# A nanobody interface on a BrnT family toxin

The surface covered by this nanobody combined strands bearing hydrophobic side chains, an arginine-rich loop and flanking helices. It belonged to a BrnT family toxin from Pseudomonadota.

Target sequence: MEFEWDEAKSDWTRRERGFGFEEAALIFEGSVQTTLDDRRNYGEERLIAVGEVAGEVLVVVYTDRGSVRRIISARYANRKERMTWQLFAKH

Starting nanobody: QVQLQESGGGLVQAGGSLRLSCAASGSDFGLYDHGWYRQAPGKQRELVAAIRDDGDIDYANSVKGRFTISRDNAANTVYLQMNSLKPEDTAVYYCNVYLPSPLLRGEDYWGQGTQVTVSS

Predicted starting complex, target first:
């Protein structure tokens, strides 16, 4: 799986949230929960994944373009999401 | 739980301007997608403008160039600056916050709405 992203957005995320998209991409090496992001017409299908890297639960918005996954945005999971994630991880 | 309070609506002549504000409560303000929707009588609620947590902005085609969404994370407030108003913009305007998530079936909160009436 190859990844791509907007470097300015990754740099903004690193400054504001403490991690870049290179770290966010690592959630896809483990188990993820996904859904379609269909609140708006984006011109292509956007997906939302929740996964874990280095003990942190992240939420990543992405789209697939052939064999390349484009990371659009990434954030830490909030407390409710982390609690729900822990229930999934134990099953 | 997020609570939303809209303000700034009212009656204005065509060609005029209004600024809507949406004050939000809650600790996760910077994580939400924020939006303004509107609903005219007998019509479905439609998106007007949205701003994602990372700053990406989307506008309905009918308002591009006339409306501007902005966000002040320190004040927990989202704004909609509405310029060059037309009678077709008459509607109840709703503030929305949304947290897209596979785990929580999407957290989705709405304000009570503020009326905007544009007279010709």
């Amino acid at each position: 799986m190859e990844f791509e992203w907007d470097e300015a957005k990754s740099d903004w995320t690193r400054r504001e949230r403490g991690f870049g998209f290179e770290e966010a991409a690592l959630i896809f090496e483990g188990s993820v929960q996904t859904t379609l992001d269909d609140r708006r017409n984006y011109g292509e299908e956007r997906l939302i994944a929740v996964g874990e890297v280095a003990g942190e639960v992240l939420v990543v918005v992405y789209t697939d373009r052939g064999s390349v996954r484009r990371i659009i945005s990434a954030r830490y999971a909030n407390r409710k999401e982390r609690m729900t994630w822990q229930l999934f991880a134990k099953h | 739980q997020v609570q939303l309070q809209e303000s700034g609506g009212g009656l204005v002549q065509a060609g005029g301007s209004l600024r809507l504000s949406c004050a939000a409560s809650g600790s996760d303000f910077g994580l939400y997608d924020h939006g303004w929707y509107r609903q005219a009588p007998g019509k479905q609620r439609e998106l007007v403008a949205a701003i994602r947590d990372d700053g990406d902005i989307d506008y309905a085609n009918s308002v591009k160039g006339r409306f501007t969404i902005s966000r002040d994370n320190a004040a927990n407030t989202v704004y909609l600056q509405m310029n060059s108003l037309k009678p077709e913009d008459t509607a109840v305007y709703y503030c929305n916050v949304y947290l897209p998530s596979p785990l929580l079936r999407g957290e989705d909160y709405w304000g009570q709405g503020t009326q905007v009436t544009v007279s010709s």

All structures and outcomes were model predictions, and experiments might disagree. Numbering ran sequentially along each chain, without an antibody scheme. Mutations were made in the binder, each time on the best design so far, called the incumbent.

## CDR3 and the target's D38–R40 loop

G55N/Y98R/P100V, written here as G55->N/Y98->R/P100->V, was expected to help and became the incumbent. In CDR3, R98 kept the tyrosine's packing on target R39 and added a salt bridge to D38. V100 retained proline's contacts with target I48 and R75 while also reaching R39. In CDR2, N55 brushed target W12. No single mutation could be credited.

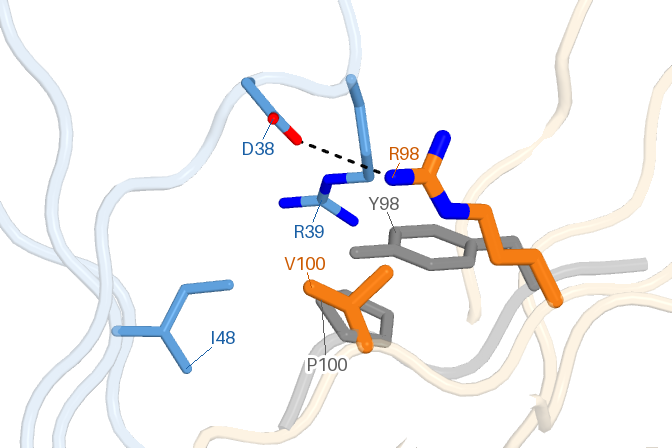
P100->V and Y98->R beside target D38, R39 and I48, with old side chains gray, new ones orange and target residues blue. The close-ups each come from a single predicted structure, whose polar contacts are dashed; the text counts only contacts that most of the models share.

V100->L was predicted to be harmless, though no better, so valine stayed. Leucine preserved the same contacts and extended to target D37, suggesting room for a larger aliphatic side chain but no reward for it.

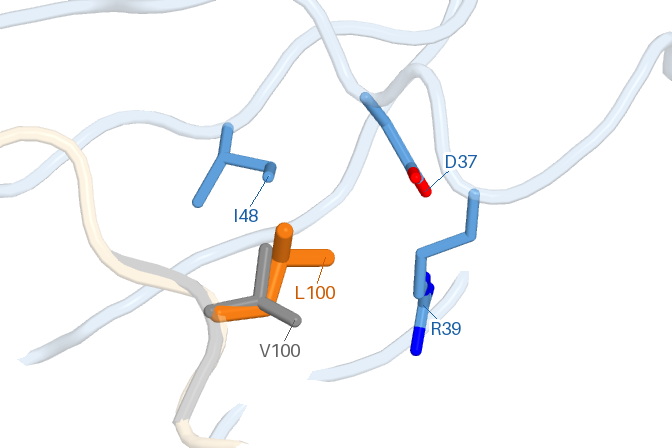
V100->L with target D37, R39 and I48.

## Charged contacts and the neighborhood of binder position 99

D54->S/R98->L/L99->G scored far below the incumbent, and the complex could not be modelled reliably. Binder D54, in CDR2, had formed a salt bridge with target K9, and R98 another with D38. Neither replacement could pair charges, and glycine may also have loosened CDR3.

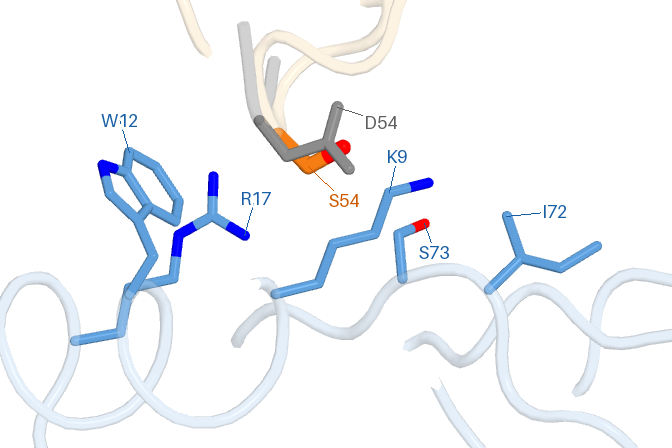
D54->S near target K9, W12, R17 and S73.

D33->F/D58->L/L99->D was predicted to be very harmful, leaving the binder's placement uncertain. D33 in CDR1 and D58 in CDR2 had paired with target R39 and R40, respectively. Hydrophobic replacements plausibly left those arginines without partners, while D99 may have brought a negative charge near target E81.

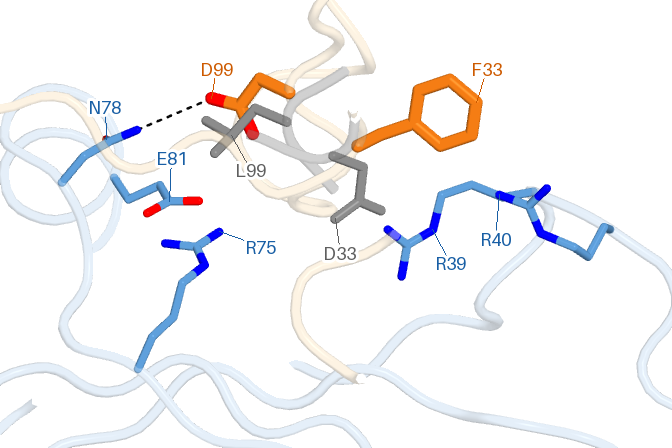
D33->F and L99->D near target R39, R40, R75 and E81.

With D53->V/D54->T/L99->F, predicted affinity fell sharply and no dependable arrangement emerged. The two CDR2 aspartates had formed salt bridges with target R17 and K9, whereas binder L99 had only grazed the target. Lost charge pairing or awkward β-branched side chains could have been responsible.

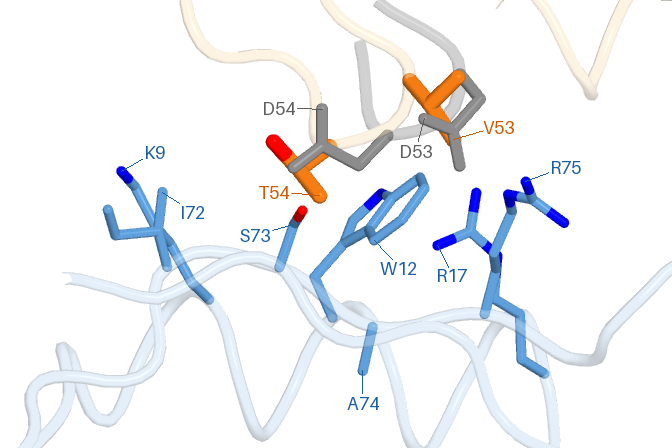
D54->T and D53->V near target K9, R17, S73 and R75.

L99->R/V100->T was expected to hurt badly, with no trustworthy structure to inspect. Threonine put a hydroxyl where valine had packed on target I48 and R39, and arginine may have been repelled by target R75. Both explanations remained conjecture.

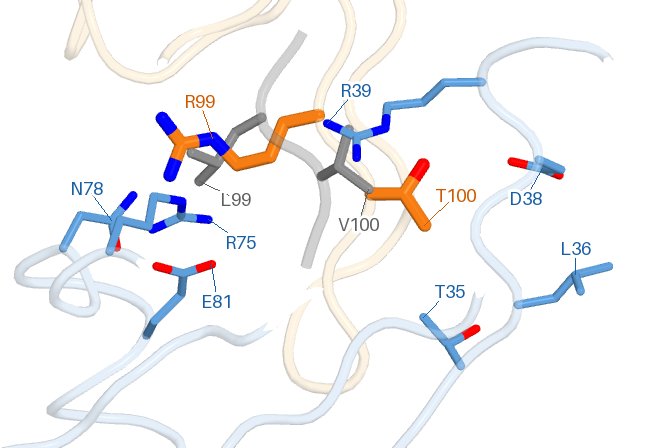
V100->T and L99->R near target R39, R75, N78 and E81.

## CDR2 and the target strand around S73

R52->Y/D53->F was expected to enhance affinity and was carried forward. Binder R52 had sat close to the like charges of target R39 and R40, whereas tyrosine packed on R40. F53 gave up the salt bridge to target R17, kept the backbone hydrogen bond, and lay across V61, S73, A74 and R75. Relieved repulsion and broader packing probably contributed, though their shares were unknown.

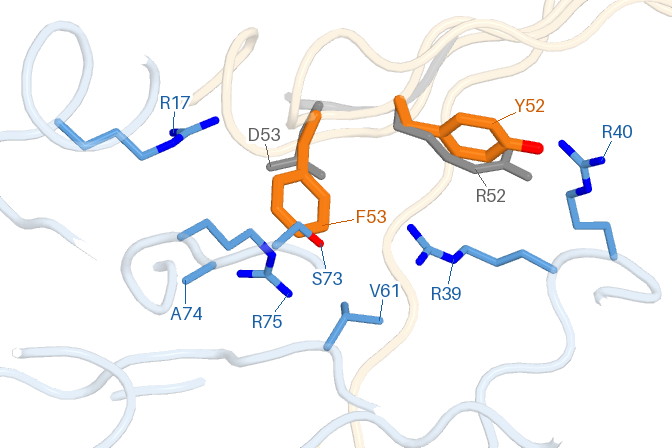
D53->F and R52->Y with target R17, R39, R40, V61 and R75.

F53->D/N55->G/L103->F scored far below the new incumbent. Aspartate found polar partners in target R39 and S73 but lost the ring's packing, and glycine let go of W12. In CDR3, F103 touched the same target residues as leucine, so the contacts pointed more toward the CDR2 reversions.

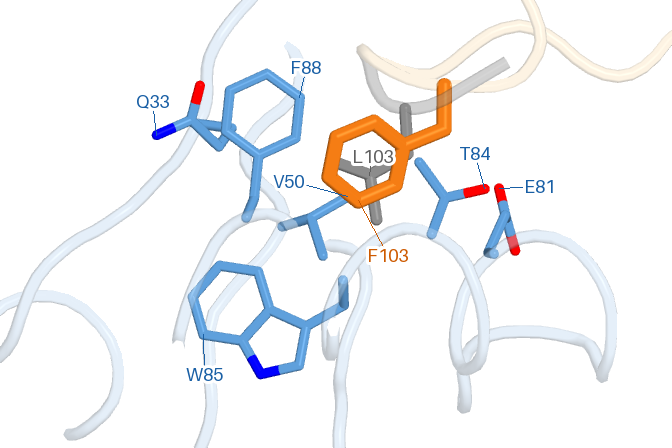
L103->F among target Q33, V50, E81, T84, W85 and F88.

N55->T alone was predicted to be harmful. Both side chains packed on target W12, so the local contacts did not explain the loss. Asparagine, like the original glycine, tolerates turn conformations that threonine resists, which may have mattered.

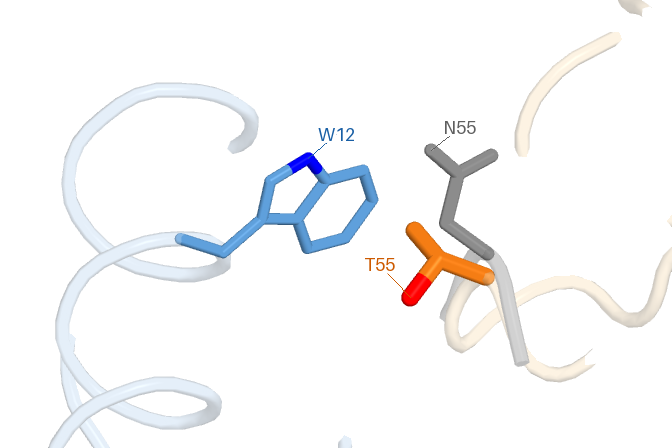
N55->T beside target W12.

D58->E scored level with the incumbent and was not adopted. The longer side chain still packed on target R40 but no longer formed the salt bridge, implying that this particular charge pair was dispensable.

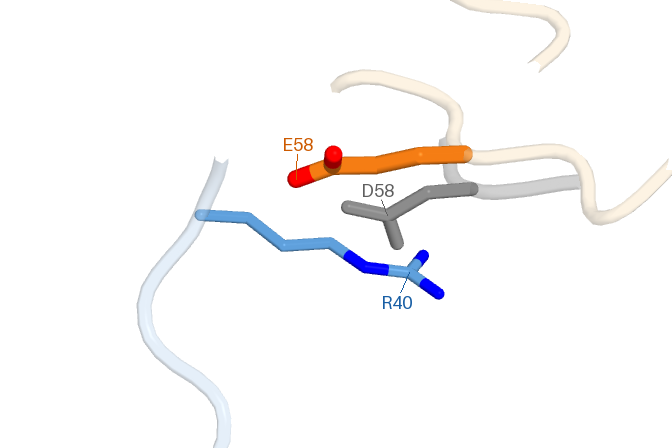
D58->E beside target R40.

D54->Y/L99->F was expected to reduce affinity greatly. Tyrosine exchanged the salt bridge to target K9 for a hydrogen bond to R46 and packing on V61, I72 and S73, while its neighbor F53 lost target A74. Position 99 shifted from target R75 to E81. The adjacent CDR2 rings may have competed for one surface.

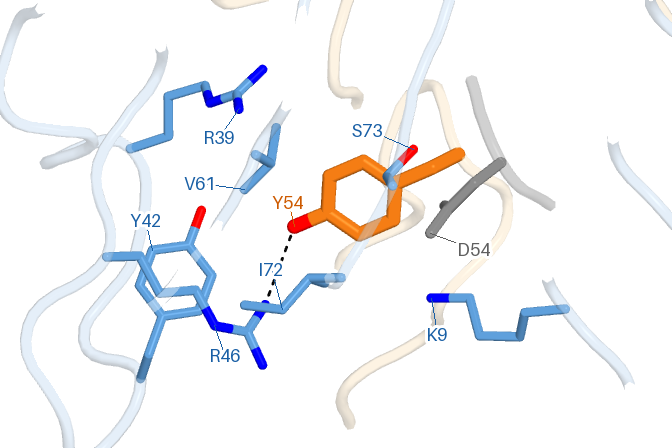
D54->Y with target K9, R46, V61, I72 and S73.

## CDR3 and the target helix around T84

L104->N was expected to help, and it became the incumbent. Leucine had rested on target K80 and E81. Asparagine still packed on K80, hydrogen-bonded to its backbone, and both touched and hydrogen-bonded to T84. A short amide appeared to suit this polar helix face. Binder Y32 also gained a hydrogen bond to target N78.

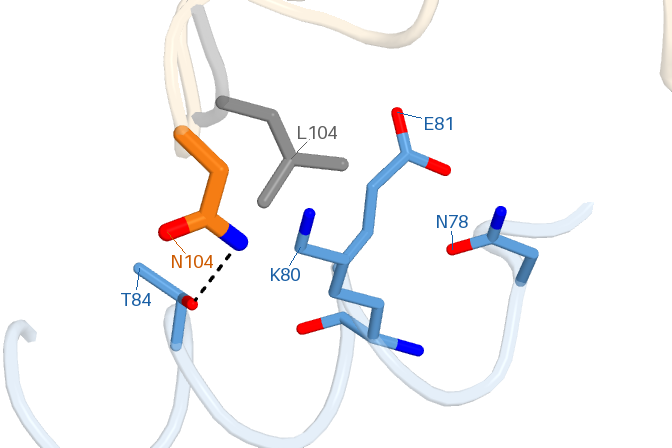
L104->N with target N78, K80, E81 and T84.

S101->M/L103->I was predicted to be strongly harmful. Methionine lost serine's hydrogen bond to target E81 and took over leucine's site among Q33, V50, E81, T84 and W85, leaving I103 touching only T84. Filling that site from another loop position seemed a poor substitute.

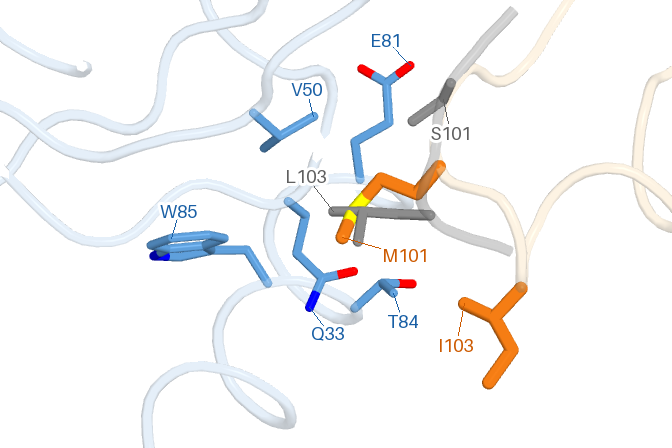
S101->M and L103->I among target Q33, V50, E81, T84 and W85.

## CDR1 and the CDR2 and CDR3 contact sites

Y32->D by itself scored far below the incumbent, and the binder could no longer be placed with confidence. Tyrosine had hydrogen-bonded to target N78, but earlier incumbents had managed without that bond. The ring may therefore also have supported the binder's own loops.

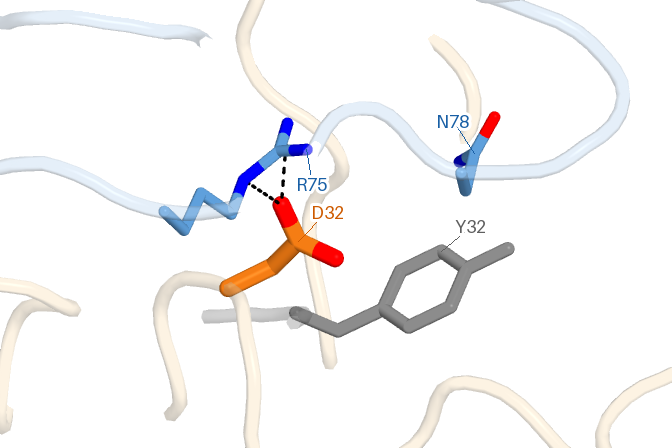
Y32->D near target R75 and N78.

F53->M/L103->M/N104->Q was expected to hurt substantially. M53 retained target R17 and R75 but lost V61, S73 and A74. The longer Q104 hydrogen-bonded to target N78 instead of K80 and T84. M103 kept leucine's partners and added F88, making it the least obvious culprit.

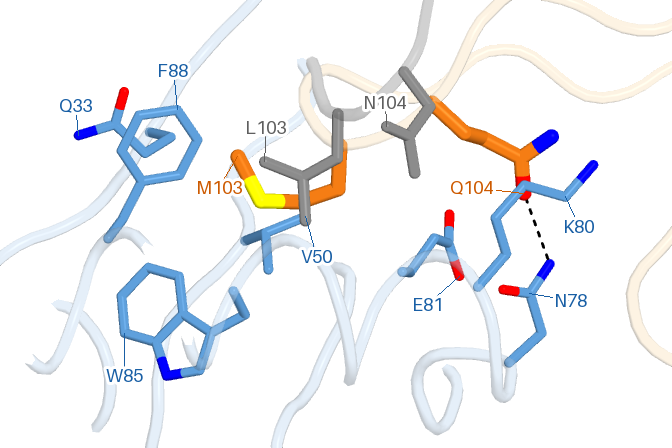
L103->M and N104->Q with target V50, N78, K80, E81 and W85.

L31->Y/F53->Y/L103->Y was predicted to be severely harmful, and the binder shifted on the target. In CDR1, Y31 traded packing on target N78 for a hydrogen bond to the Y76 backbone. Y53 lost target R17, A74 and R75, while Y103 hydrogen-bonded to Q33 but lost W85. The extra bulk and hydroxyls may have fitted poorly.

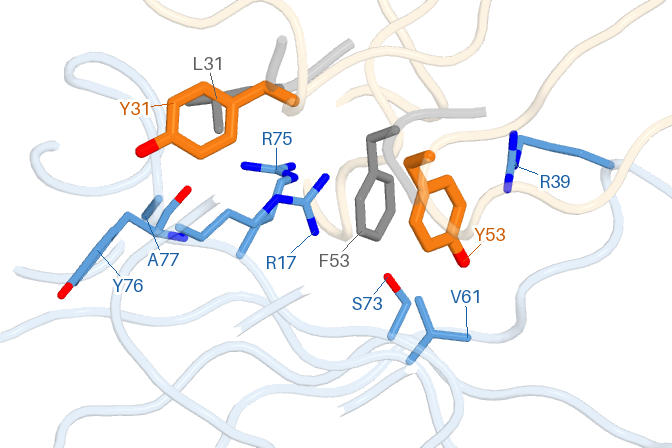
F53->Y and L31->Y with target R17, V61, S73, R75 and Y76.

F53->D/L99->E/V100->L was expected to reduce affinity steeply. D53 formed a salt bridge with target R75 but abandoned V61, S73 and A74. E99 hydrogen-bonded to target N78 yet sat near the like charge of E81. Leucine at 100 had been harmless earlier, which cast suspicion on the two acids.

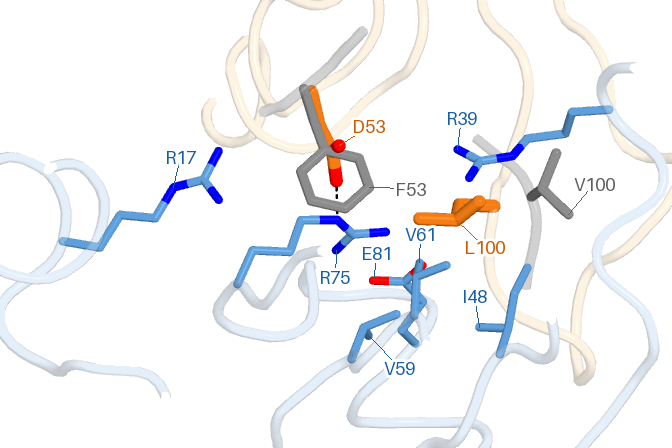
F53->D and V100->L with target R17, R39, I48, V61 and R75.

## What the target wanted from a binder

The best design carried R52->Y/D53->F/G55->N/Y98->R/P100->V/L104->N. It scored far above the start, with a confidently predicted interface, although R98 no longer showed a steady target contact.

Final nanobody: QVQLQESGGGLVQAGGSLRLSCAASGSDFGLYDHGWYRQAPGKQRELVAAIYFDNDIDYANSVKGRFTISRDNAANTVYLQMNSLKPEDTAVYYCNVRLVSPLNRGEDYWGQGTQVTVSS

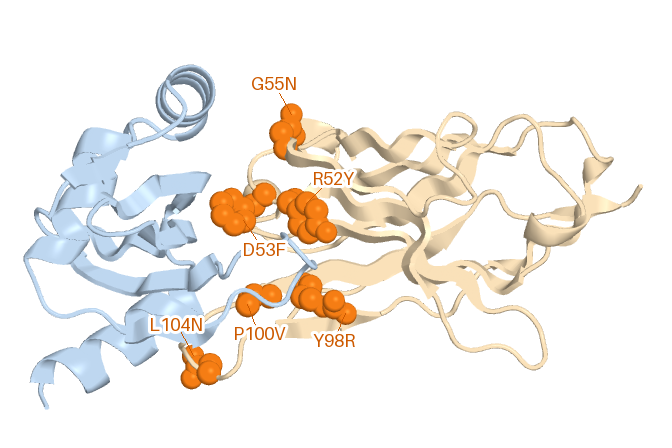
The whole complex, with the target pale blue, the binder pale orange and side chains changed from the start as orange spheres.

The predictions favored two well-packed patches: binder F53 across target V61 and S73–R75, and binder P102 and L103 over target Q33 and V50, with the leucine reaching W85. Around these they favored tyrosine at binder positions 32 and 52, asparagine at 55 and 104, valine or leucine at 100, and a small polar S101 facing target E81. Binder acids remained paired with target lysine and arginines: D33 with R39, D54 with K9 and D56 with R40.

Single mutations argued against aspartate at 32 and threonine at 55. Combined mutations suggested, less firmly, avoiding the removal of D33 or D54 and the replacement of L99, L103 or F53. They also cautioned against like charges, whether an arginine facing target R39 and R40 or an acid facing E81.